# Mutating a minibinder against a MarR family regulator

The target is a DNA-binding transcriptional regulator of the MarR family. Its site is mostly helical, with a nonpolar patch bordered by many glutamates and a couple of arginines.

Target sequence: MADKDALSPSFFPLSEGFRSRDYPFYWIARLNAKYSADMDALLKPRGLSSSKWRVLMILHEHGRLSMSDIAIHTVAKLSTITKIVYKMQEAELVVTAPSDEDRRVTEVVLTEQGEEYLEVAREMTHRLVEKAFHGLDAEEIVTLNRCLGKIFNNLNSI

The binder has 63 residues and meets the site with two helices.

Starting design: GPTSEELFGMLMANFDRIRDKRKAQKRLAAGGRRSEKIERELEELKAEFRRVLAQFKAALRAQ

Predicted structure:
């Protein structure tokens, strides 16, 4: 008996017709690895890593954040974020201070030099992002963001 | 004109000079002192940063 669904791509690994390239998590893993490697290749020779770049971006967007909030937003271990933040403070890109609400919590803010450094990094990386989005329109990018966000929220729900 | 790589080098050198001047300014402030020379030099370095940054943006877009 012919499989009535054989003409449709399968997104579930249990399907006999499943191919990894039809699976969004295949692309998510490959994209993350490729993007991180390309950003590091661009930034590291100039003393900036993709990790520092993500911290700069999140602090610029949110202003003042705790170490743990930075770790959440950048998808990194707290111990890793702590090391990066103190290196950035050594370079005067950020300042740290205890939170007024809970002095055991360390909060982080960009300095003026940190904001300027971020502006240079944005200009350096712009061409890579343009290349990555080549052939996509604004609606496609918005749809992609919505779908990825929904999948993430589903995985976090009880 | 200068290449985007040369302009990047100028920006990074400028960052280092600003950082060094800010550290010197902080040491003086800790002793309750100020230096008009350091303040003038910082203003000049910041103005230079903005000029070189504009050239850097233009060089990157011309590639």

All structures and outcomes here are computed predictions, and none has been measured. Each trial mutates the running best and is compared with it, and mutations carry forward only when they rank better.

## Trial 1: V52->T

V52->T is predicted to be tolerated, with no real change in rank. Neither valine nor the more polar threonine keeps contact with the target from this helix 2 position, which may explain the indifference. Binder R50 gains a salt bridge to target E119 without evident benefit.

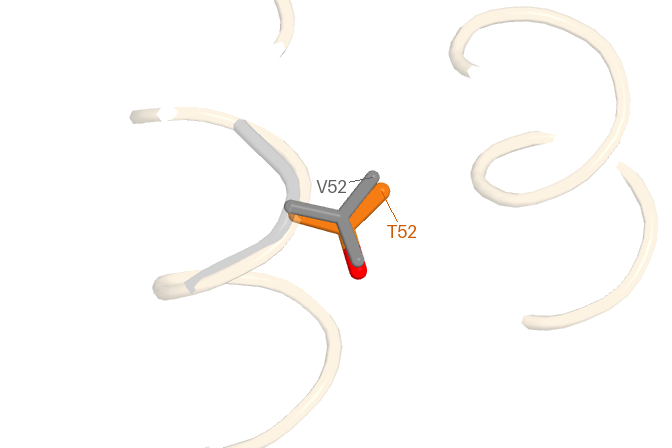
V52->T, with the old side chain gray and the new orange; target residues, blue elsewhere, are too distant to be drawn. The close-ups each come from a single predicted structure, whose polar contacts are dashed; the text follows the consensus of the predictions, so the two can differ.

## Trial 2: L53->Y

L53->Y ranks worse. On helix 2, the leucine only grazes target E119 and V120, and with tyrosine the binder cannot be placed reliably. A bulky ring may not fit there.

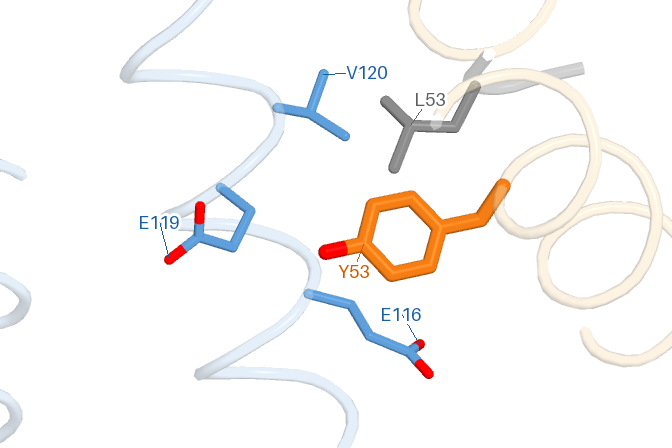
L53->Y beside target E116, E119 and V120.

## Trial 3: K23->H

K23->H leaves the ranking about level. The helix 1 lysine brushes target E90 and E92, and histidine brushes only E92. Such light contacts probably leave little to lose.

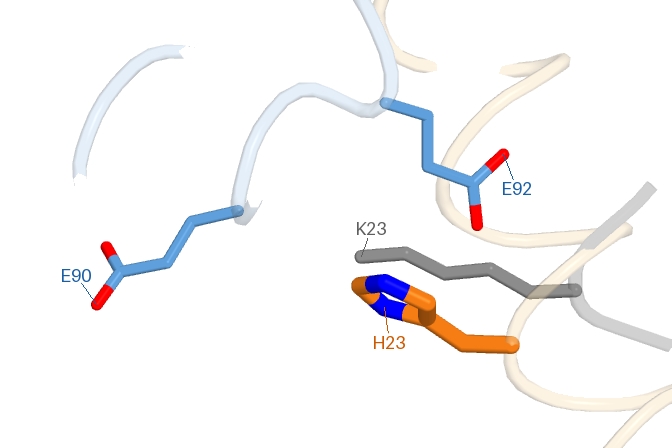
K23->H near target E90 and E92.

## Trial 4: M12->Y

M12->Y is predicted to be damaging. The helix 1 methionine rests against target Y117, whereas the variant has no dependable bound arrangement. A flexible chain may settle where a rigid ring cannot.

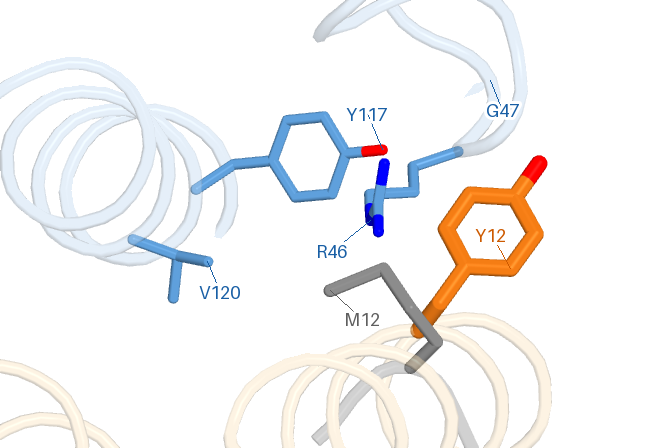
M12->Y among target R46, G47, Y117 and V120.

## Trial 5: R19->V

With R19->V, the design ranks worse. Arginine reaches from helix 1 to lie against target A91 and E92, and valine leaves the docking uncertain. Lost reach, lost charge near an acidic surface or valine's weaker preference for helices could each contribute.

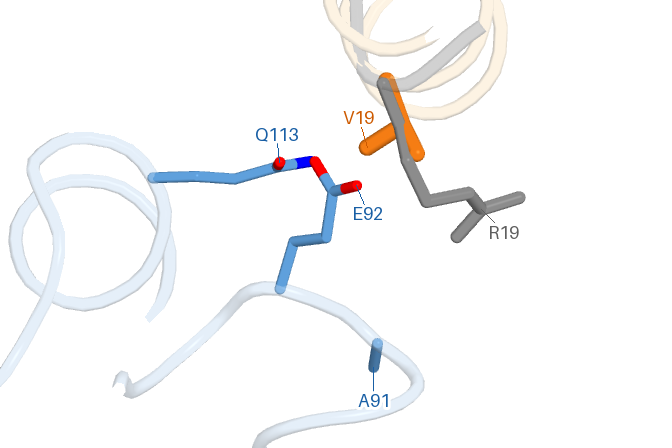
R19->V laid onto the earlier design's pose, with target A91, E92 and Q113.

## Trial 6: E5->D + I18->Q

E5->D + I18->Q is predicted to be advantageous and replaces the starting design as the running best. Both positions are on helix 1. The shorter aspartate keeps the salt bridge to target R46, while glutamine lightly meets target Q113 where isoleucine had no lasting contact. Binder R22 also comes to rest against Q113. Since the mutations arrive together, neither can take the credit alone.

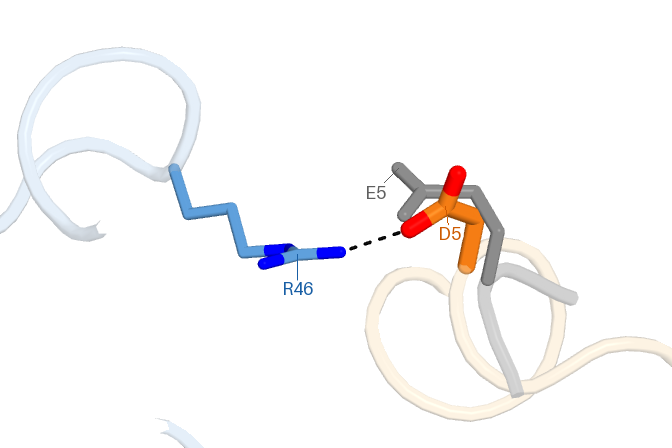
E5->D beside target R46.

## Trial 7: R22->Y

R22->Y ranks about the same, so arginine stays. On helix 1, it forms a salt bridge with target E92 and leans on Q113. Tyrosine lies against both, and binder K23 gains a hydrogen bond to the backbone of target E90. These contacts may roughly offset the lost charge pair.

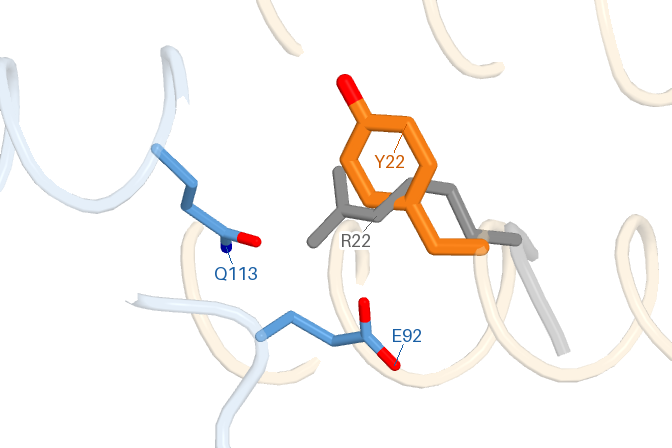
R22->Y with target E92 and Q113.

## Trial 8: R50->H

R50->H is predicted to be tolerated but brings no gain. The helix 2 arginine's salt bridge to target E119 gives way to a glancing histidine contact with E116. The bridge seems dispensable, as charge pairs exposed to water often are.

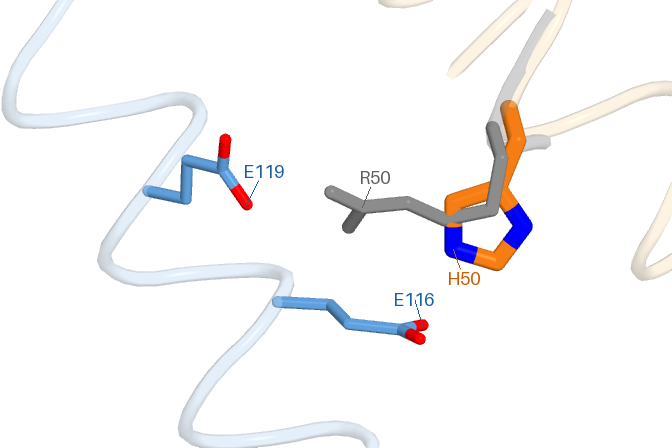
R50->H near target E116 and E119.

## Trial 9: Q18->K

Q18->K ranks better and joins D5 in the running best. Where glutamine only skims target Q113, lysine forms a salt bridge with E116, a plausible source of the gain on this acidic surface. Elsewhere, binder L53 settles against target V120, while binder R22 loses its packing against Q113.

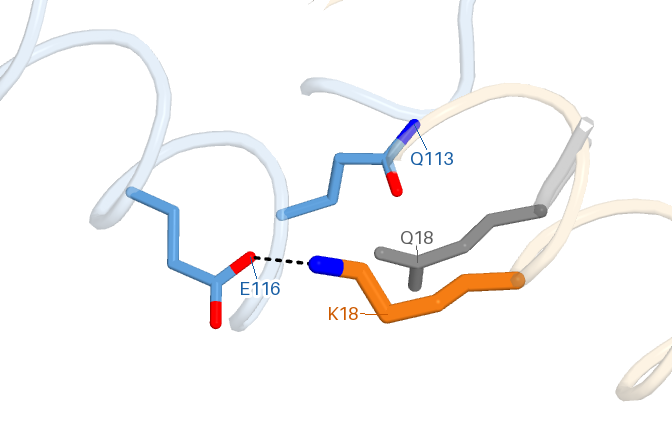
Q18->K with target Q113 and E116.

## Trial 10: D5->W

D5->W is predicted to be damaging. Tryptophan lies against target P45 and R46 but gives up aspartate's salt bridge to R46, and binder L53 loses its packing against target V120. Added bulk apparently cannot replace the complementary charge.

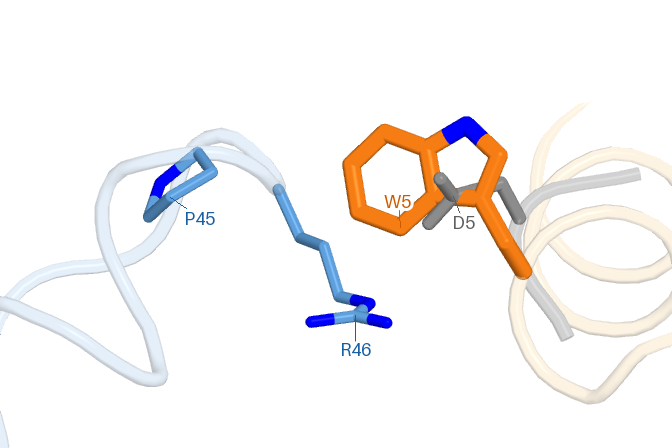
D5->W beside target P45 and R46.

## Trial 11: F56->I

The F56->I variant ranks worse. From helix 2, phenylalanine covers target V120, E123 and M124, while isoleucine hardly reaches E123. Contacts shift across the interface: binder M12 moves from target Y117 to R46, and binder Q63 loses its backbone hydrogen bond to target R127. The smaller, branched side chain probably underfills the patch.

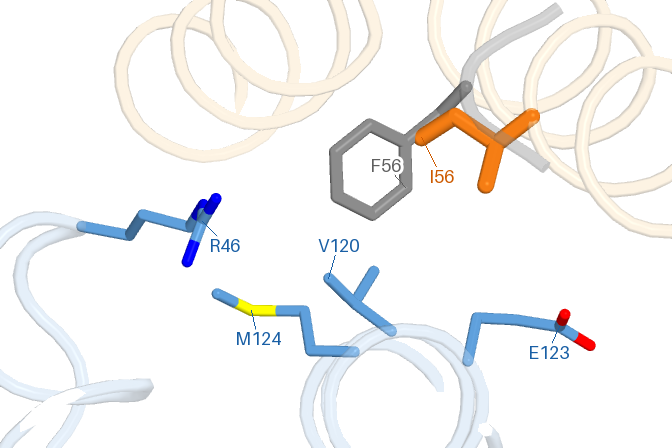
F56->I among target R46, V120, E123 and M124.

## Trial 12: F56->Y + L60->K

Together, F56->Y + L60->K rank far worse. Of phenylalanine's three target partners, tyrosine keeps only E123. A turn along helix 2, lysine retains leucine's contact with E123 and adds M124. Bringing a hydroxyl and a charge near nonpolar surface may be costly, but the two effects cannot be separated.

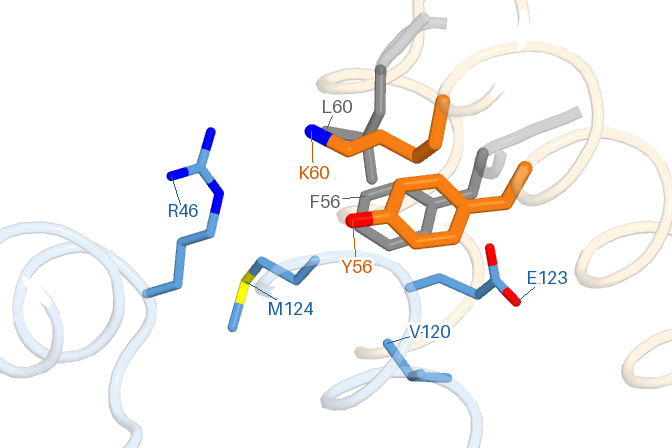
F56->Y + L60->K with target R46, V120, E123 and M124.

## Trial 13: R22->Y

R22->Y, now in a binder carrying K18, is predicted to be advantageous and is kept. Arginine's salt bridge to target E92 and hydrogen bond to Q113 are replaced by ring packing against both. Binder F15 gains a backbone hydrogen bond to Q113 and contact with V120, and binder K18 meets Q113, although binder L53 and F56 lose their packing against V120.

The same mutation is neutral in trial 7, and the backgrounds differ only at position 18. Perhaps lysine, one turn away, makes a second positive charge less useful. A mutation's value can depend on its neighbours.

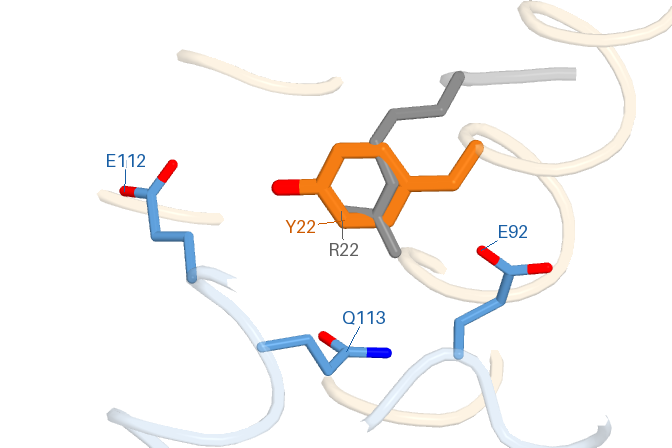
R22->Y with target E92, E112 and Q113.

## Trial 14: F15->S + K18->M

F15->S + K18->M is predicted to be severely damaging. On helix 1, F15 spans target Q113, E116, Y117 and V120, while K18 pairs with E116. The variant yields no trustworthy bound structure. Losing the broad ring, the charge or both could be responsible.

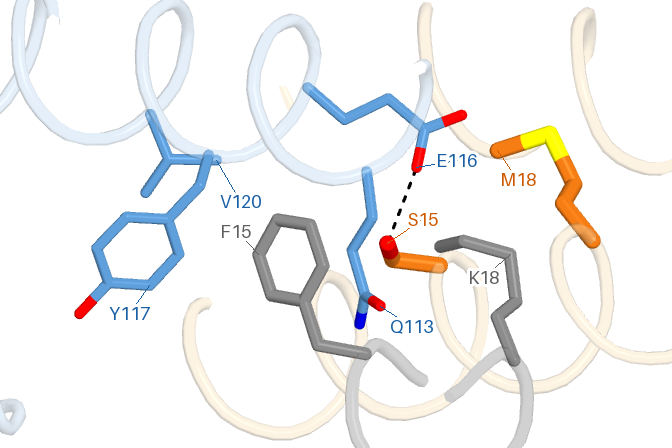
F15->S + K18->M among target Q113, E116, Y117 and V120.

## Trial 15: Q63->F

Q63->F ranks far worse. The glutamine, in the binder's terminal loop, makes a backbone hydrogen bond to target R127, and with phenylalanine the binder's placement becomes uncertain. A backbone contact alone does not explain so large a drop.

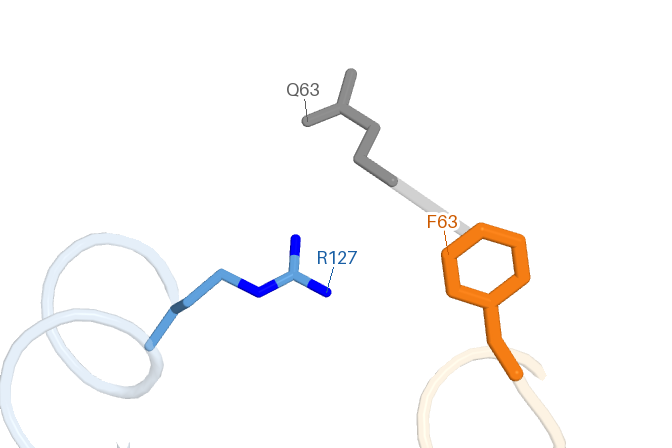
Q63->F laid onto the earlier design's pose, beside target R127.

## Trial 16: K18->R

With K18->R, the design ranks worse. Arginine keeps both the contact with target Q113 and the salt bridge to E116. Binder K57 gains a bridge to target E119, but packing is lost between binder F15 and target V120, and between binder K23 and target E92. The larger charged group may nudge its neighbours out of place.

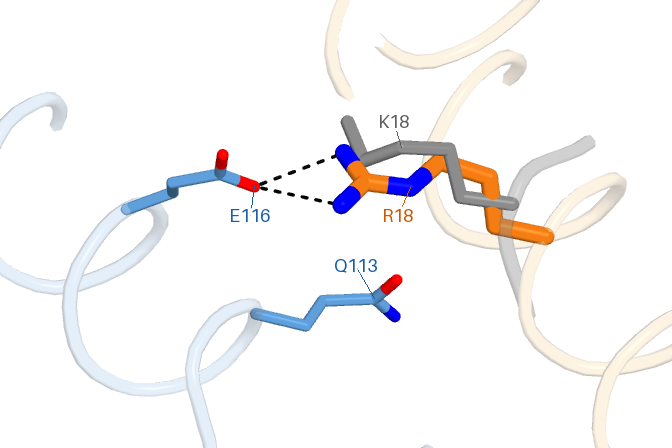
K18->R with target Q113 and E116.

## The final design: E5->D + I18->K + R22->Y

The overall best comes from trial 13. It ranks far better than the start, and its interface is predicted with confidence.

Final sequence: GPTSDELFGMLMANFDRKRDKYKAQKRLAAGGRRSEKIERELEELKAEFRRVLAQFKAALRAQ

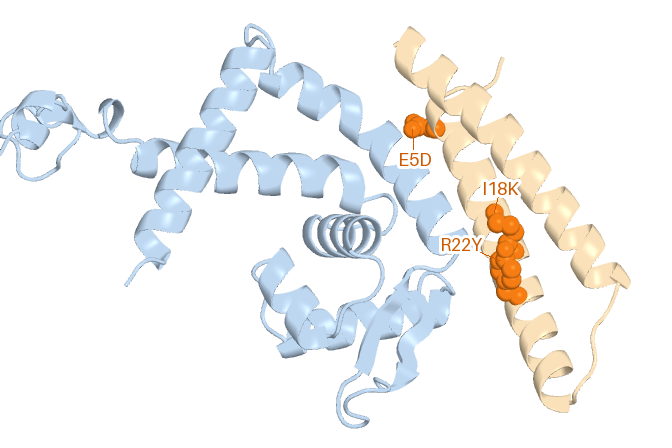
The final complex, with the target pale blue, the binder pale orange and the side chains that differ from the start as orange spheres.

## What this target wants from a binder

The predictions favor a nonpolar centre, with binder F8, L11, M12, F15, F49 and F56 covering target Y117, V120 and M124. Phenylalanine is preferred to isoleucine at 56, while methionine at 12 and leucine at nearby 53 both do better than tyrosine.

Around that centre, they favor an acid at binder position 5 facing target R46, lysine at 18 facing E116, and a long arginine at 19 against A91 and E92. With K18 present, tyrosine at 22 suits target E92 and Q113. Binder positions 23, 50 and 52 tolerate the one substitution tried at each.

The mutations to avoid are tyrosine at 12 or 53, tryptophan at 5, phenylalanine at 63, arginine at 18, and smaller branched side chains at 19 or 56. The pairs F15->S + K18->M and F56->Y + L60->K, each of which makes a central position more polar, are predicted to be especially damaging.